Target, a molybdenum ABC transporter ATP-binding protein from Thalassospira (possibly a single domain): MLAGIPFLPKDAIDDLLDRLANHVVAKGLRVAGYVQKRRADRDCGTLVYVRNLGTGHEMPITKNRGSLARGCKLDGDALATLSEQLEGDLDHTPDILIIGRFGRSEADGRGLRDVISKAMDLGIPVLVGVRDEYDAAWQDFHGGYAQTLPFDEDSIIIWWQEQVRERATQEA

Starting design, an 80-residue minibinder: LDGLTLEELVERMRRLLRRQQELLRQRRAGGDAAVLKAQAMKTYYEFHMADLAYRRKAEPTPEVIRLVKEDFEAYREVMR

This is the structural model for those sequences.
């Protein structure tokens, strides 16, 4: 029930995950999770936002570093808020959790790891975008439990269809 | 793997796909499912690492795209 999509910086992972989310909703099923959006910023180069896939709500997760000509940095308070939102969304029994990034915060033992773990405890299928540079930490996190999916829409839809089939069989 | 050429990476992917297809044949012939699934997972992960190394250097050709899809299909069938 846990799968990761390793991706490179040049890969449009957010578009891929968004298309899967739209596919799930078109079948009358519920999505929790988020994707990232990027916006150019004069002061720090790039601001990163998340869009909650269940609610459509957007919020920034980076902020200015507060020093001369530095880049943006992750906003720890915003990440904590996102984590709380997603944990609450899981209580409404979504059919899939989509986590836009397993990245630095998750590799360091923080970030959205608890959300992923809660979804797995609830038996909710989880799909995670994994930056290629954090693949080793991702393997260590799941301990061999997760499937690896290619960066390919058809393959991800096939995986999702298998999750639906397995759930229907268990409920029959 | 970053030290390999594109040609060497494609050949590595071809070898790993052939290995996955052999595991699938053994699975279909009634081989030990637990053993074959463990071997299929390892083979698939090695293929994936070669694919990432390729994509760090170049955009995938139609052959590489086909290899990725075929390897994933074979892996899934072993894991069924």

The binder's second helix lies across target residues Pro6 to Asp11, Asp132 to Gln139, and Thr148. Its third helix follows the target from Gln147 to Glu162. The site mixes nonpolar patches with polar and charged side chains, many of them acidic.

All structures and outcomes here are computed, not measured, with each mutation's effect inferred from how a model rates the interface. Each mutant is compared with the parent sequence, the best design up to that point.

## Y75Q

Tyr75, on the binder's third helix, only grazes target Gln147. What happens with glutamine in its place?

Prediction: The ranking is about the same, and the parent sequence stays. Gln75 also just brushes Gln147, suggesting that the ring contributes little in this design.

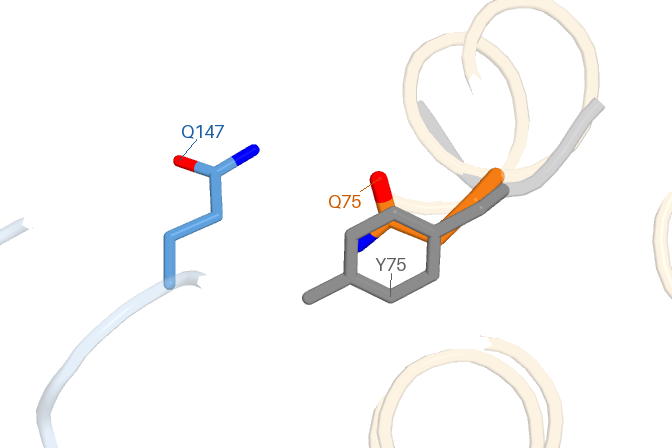
Y75Q beside target Gln147, with the old side chain gray, the new one orange and the target blue. Throughout, dashed lines are the polar contacts of just the one model drawn; only those that persist from model to model count as bonds in the text.

## R55Y

Binder Arg55, on the second helix, rests against target Leu8, makes a backbone hydrogen bond to Lys10 and forms a salt bridge with Asp11. How does tyrosine fare here?

Prediction: It is strongly disfavored by the calculation. The mutant cannot be placed reliably on the target, possibly because neutral tyrosine cannot pair with the charge of Asp11.

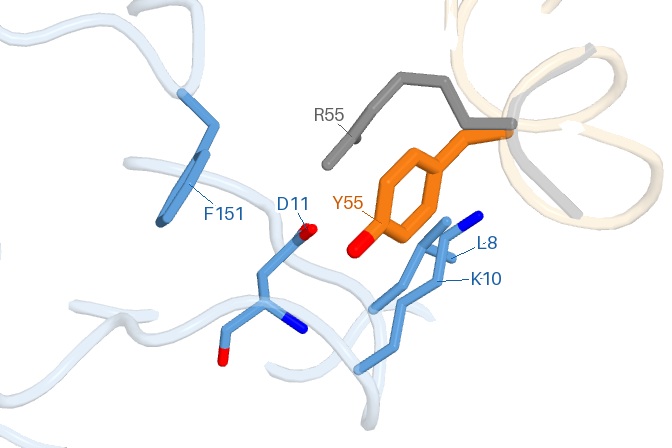
R55Y laid onto the parent's pose, with target Leu8, Lys10, Asp11 and Phe151.

## F72H

Phe72, on the binder's third helix, lies against target Leu149, Pro150 and Ser155. What does histidine do?

Prediction: This mutant ranks far lower and has no dependable modelled position on the target. A smaller, more polar ring may cover this largely nonpolar patch too poorly for the starting interface to tolerate.

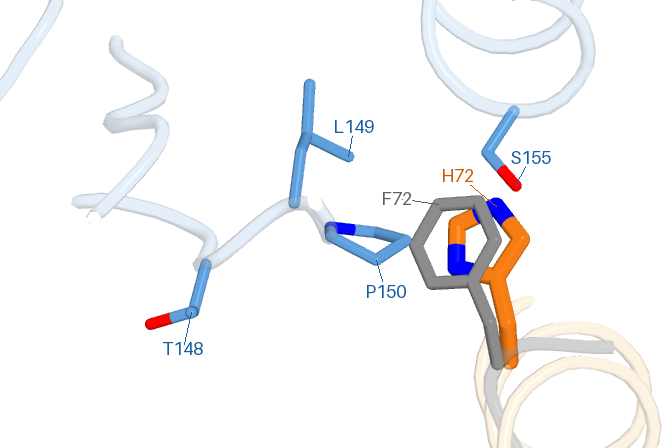
F72H with target Thr148, Leu149, Pro150 and Ser155.

## H48V

His48, on the binder's second helix, touches target Pro6 and Thr148. How does valine compare?

Prediction: A large predicted gain makes this the parent sequence. Val48 keeps both neighbors, and its compact, nonpolar side chain probably suits the proline ring and threonine methyl better than histidine does. Elsewhere, binder Met41 meets target Gln147, while binder Phe72 leaves target Leu149.

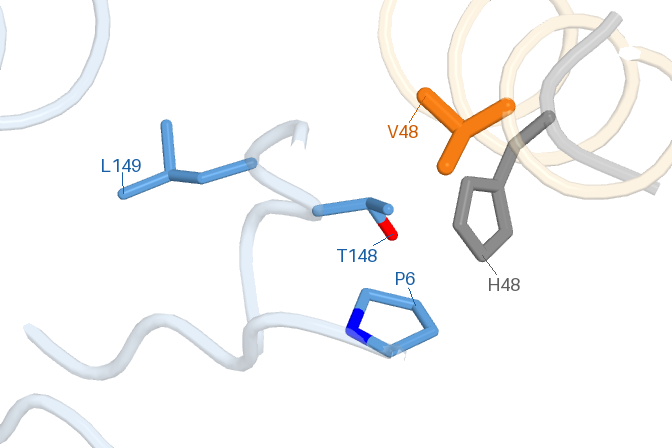
H48V with target Pro6, Thr148 and Leu149.

## L52W

One turn along, binder Leu52 sits against target Pro6 and Leu8. What follows from a change to tryptophan?

Prediction: The mutation is predicted to be very harmful. Trp52 keeps those contacts and reaches target Asp132 and Asp135, but binder Met41, Tyr44 and Met49 lose their contacts with target Gln147, Pro150 and Pro6, respectively. Although the third helix gains some packing, the bulky ring may push the second out of position.

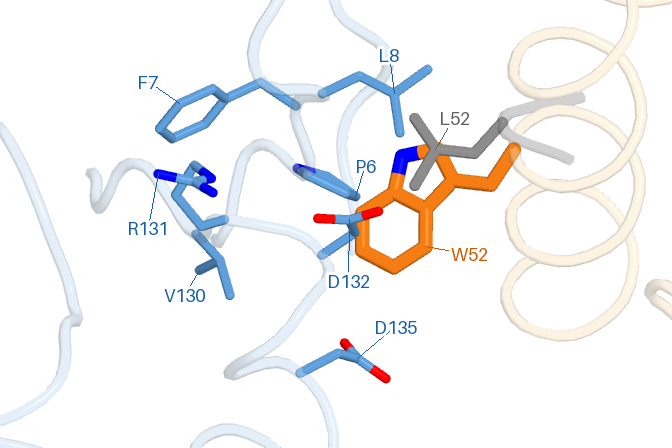
L52W among target residues including Pro6, Leu8, Asp132 and Asp135.

## R76V

In the parent sequence, third-helix Arg76 leans on target Ile158. Where does a valine mutant rank?

Prediction: It ranks higher, and R76V is carried forward with H48V. Val76 still touches Ile158, plausibly a better match for that nonpolar side chain. Binder Phe72 now reaches Ile158 too, and binder Arg80 settles against target Glu162 in a salt bridge.

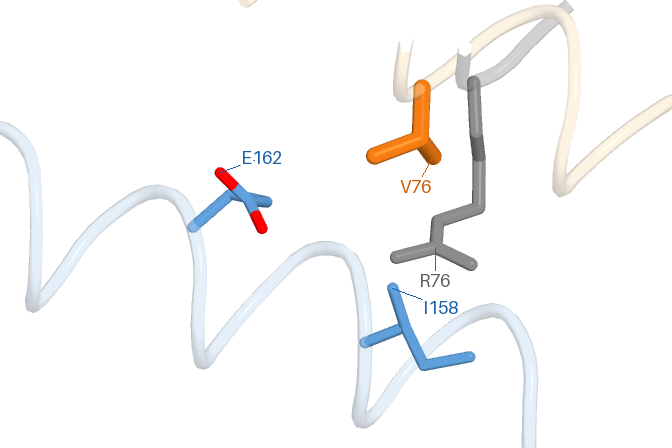
R76V with target Ile158 and Glu162.

## E73R

Glu73, on the binder's third helix, has no consistent contact with the target. Does reversing its charge with arginine matter?

Prediction: The ranking hardly moves, and Glu73 stays. Arginine finds no lasting partner either, which likely explains the indifference.

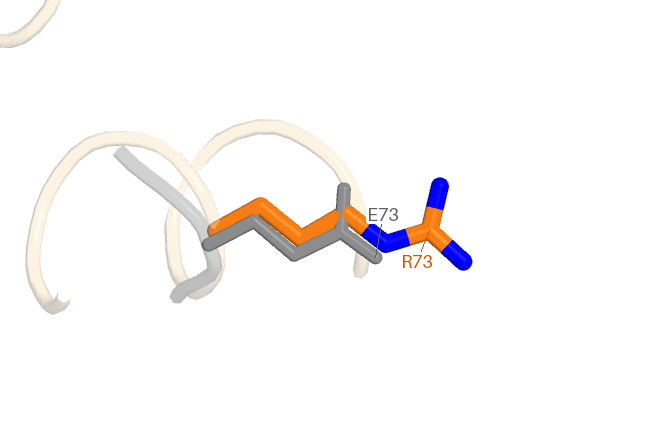
E73R, with no target residue near enough to draw.

## F72H in a different parent

Binder Phe72 now contacts target Pro150, Ser155 and Ile158. How does histidine fare with Val48 and Val76 present?

Prediction: Here it is predicted to be harmless, though it is not adopted. His72 retains Ser155 and Ile158 but loses Pro150, and binder Arg80 loses its packing against target Glu162. The improved interface may now tolerate a more polar ring, but neither valine can be given sole credit.

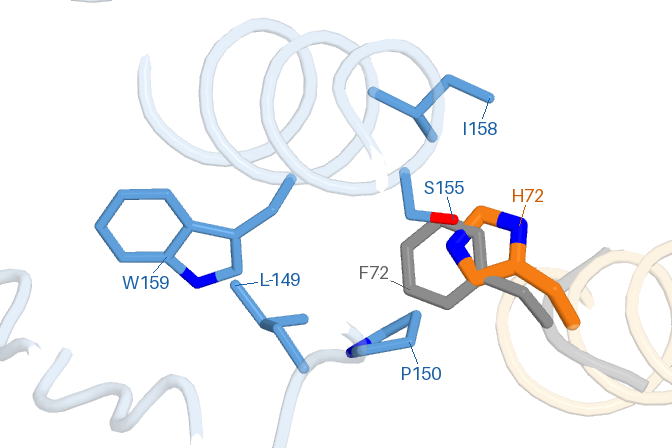
F72H with target Leu149, Pro150, Ser155, Ile158 and Trp159.

## Y45N

Tyr45, on the binder's second helix, hydrogen-bonds to target Asp135 and lies against it, Gln139 and Thr148. What is the effect of asparagine?

Prediction: The result is a large predicted loss. Asn45 hydrogen-bonds to Gln139 and Thr148, which apparently cannot replace the ring's packing and the bond to Asp135. Binder Tyr75 also loses a hydrogen bond to target Gln147.

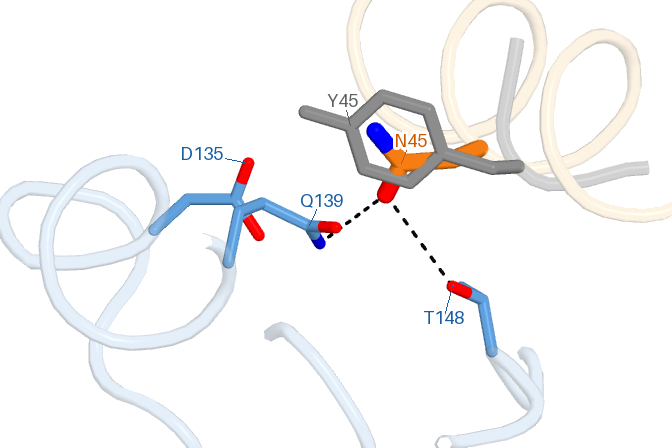
Y45N with target Asp135, Gln139 and Thr148.

## R56K

Arg56, on the binder's second helix, touches target Leu8 and forms a salt bridge with Asp132. What if it becomes lysine?

Prediction: The two rank about equally, so Arg56 remains. Lys56 makes the same contacts, suggesting that either long, positive side chain will serve.

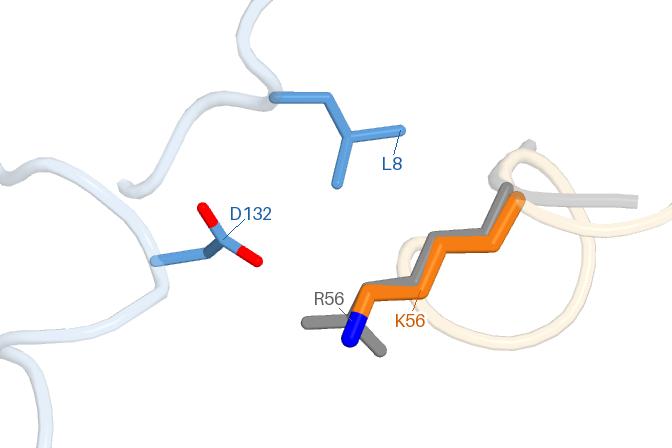
R56K with target Leu8 and Asp132.

## F72V

The ring of binder Phe72 spans target Pro150, Ser155 and Ile158. How does the calculation treat valine here?

Prediction: Valine is heavily disfavored. It touches only Pro150, while binder Val76 parts from target Ile158 and binder Arg80 from target Glu162. Being nonpolar seems insufficient without a ring's reach.

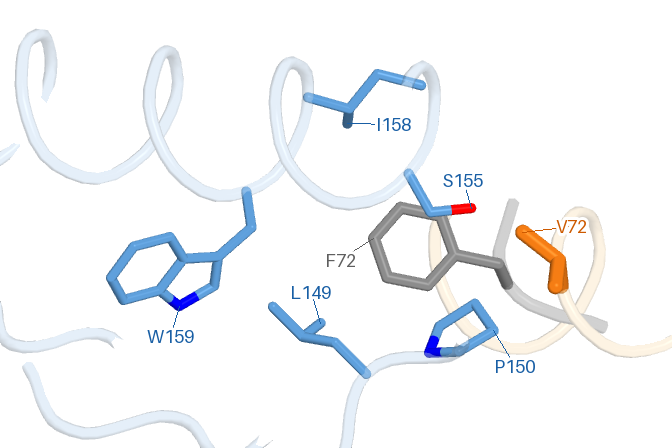
F72V with target Leu149, Pro150, Ser155, Ile158 and Trp159.

## R55I

Binder Arg55 still engages target Leu8, Lys10 and Asp11. What does isoleucine do in its place?

Prediction: The mutant ranks far lower, and its placement on the target is uncertain. Like tyrosine, isoleucine offers nonpolar surface but no charge, so the lost salt bridge is a plausible shared cause.

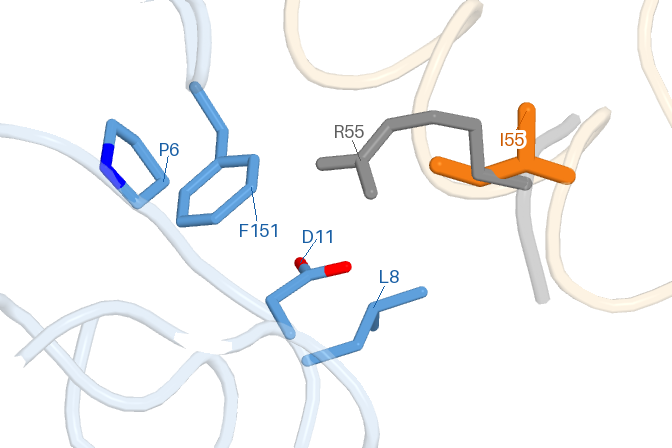
R55I with target Pro6, Leu8, Asp11 and Phe151.

## F72Y

Tyrosine adds a hydroxyl to binder Phe72, which sits against target Pro150, Ser155 and Ile158. How does the ranking respond?

Prediction: It is a predicted loss. Tyr72 keeps Pro150 and Ser155 and hydrogen-bonds to the Ser155 backbone, but gives up Ile158. Accommodating the hydroxyl may shift the ring from its preferred seat.

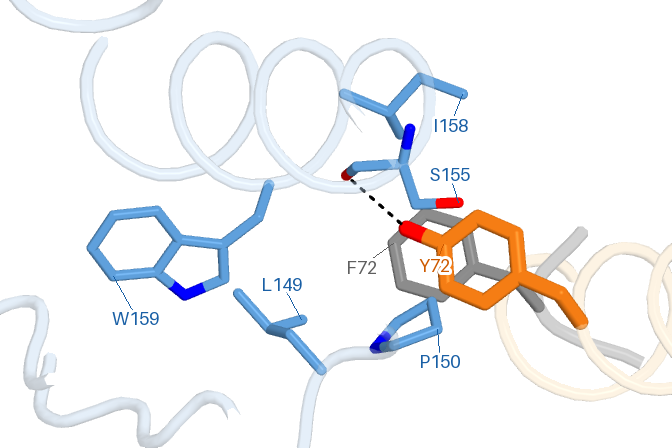
F72Y with target Leu149, Pro150, Ser155, Ile158 and Trp159.

## Y44N

Tyr44, on the binder's second helix, rests on target Thr148 and Pro150. How does asparagine compare?

Prediction: The mutation is predicted to be helpful and joins the parent sequence. Asn44 trades that packing for a hydrogen bond to the Thr148 backbone. Binder Val48, Lys69 and Phe72 gain contact with target Leu149, Asp152 and Trp159, respectively, while binder Met49 leaves target Asp135 and Phe72 leaves target Ile158. The shorter side chain may let the helices settle more snugly.

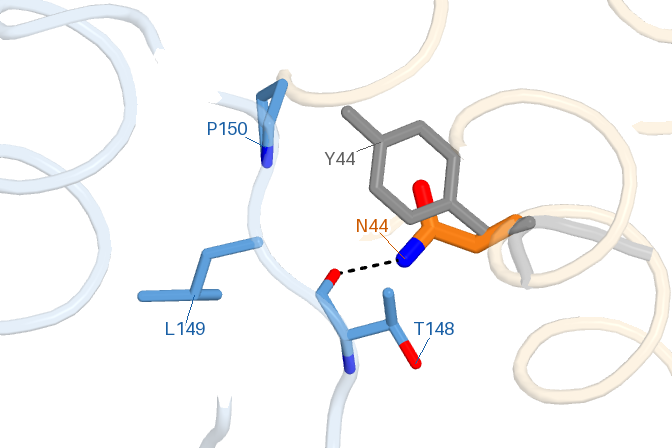
Y44N with target Thr148, Leu149 and Pro150.

## M49H

Met49, on the binder's second helix, touches target Pro6. What changes with histidine?

Prediction: The ranking is essentially unchanged, and Met49 stays. His49 keeps Pro6 and adds target Asp135, an extra contact with no evident benefit.

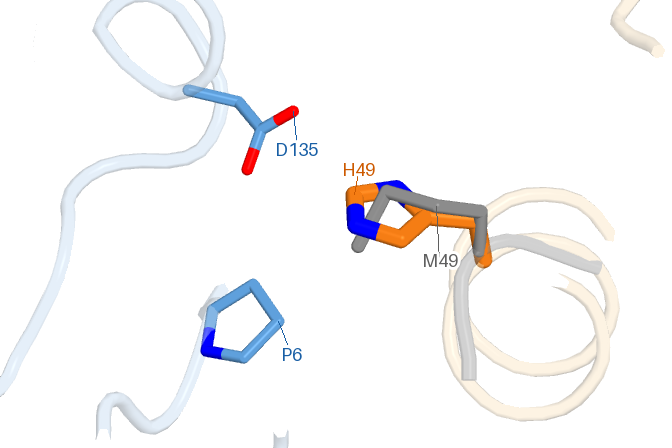
M49H with target Pro6 and Asp135.

## The final design

The best design carries H48V, R76V and Y44N, ranks far higher than the start and has a confidently predicted interface.

Final sequence: LDGLTLEELVERMRRLLRRQQELLRQRRAGGDAAVLKAQAMKTNYEFVMADLAYRRKAEPTPEVIRLVKEDFEAYVEVMR

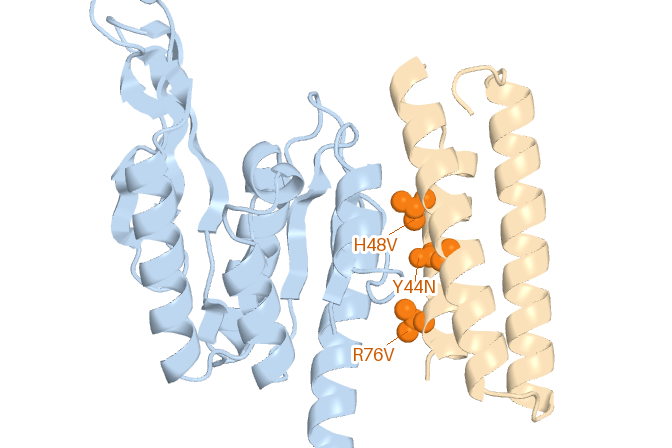
The final complex, with the target pale blue, the binder pale orange and side chains that differ from the start as orange spheres.

## What the target wants

On the binder's second helix, the predictions favor modestly sized nonpolar side chains, Val48 and Leu52, over the patch around target Pro6. They also favor Tyr45 against target Asp135 and Gln139, and a short, polar Asn44 bonding to the target's Thr148 backbone. Positive charge is preferred at binder position 55, where arginine meets target Asp11, while arginine or lysine at 56 serves target Asp132.

On the third helix, they favor Phe72 over target Pro150 and Ser155, and a small nonpolar Val76 beside target Ile158. Binder positions 49, 73 and 75 tolerate the mutations tried.

The predictions argue against an uncharged residue at binder position 55, tryptophan's bulk at 52, asparagine at 45, and valine or tyrosine at 72. Histidine at 72 is tolerated only in the improved parent, so each mutation is best judged in the sequence that will carry it.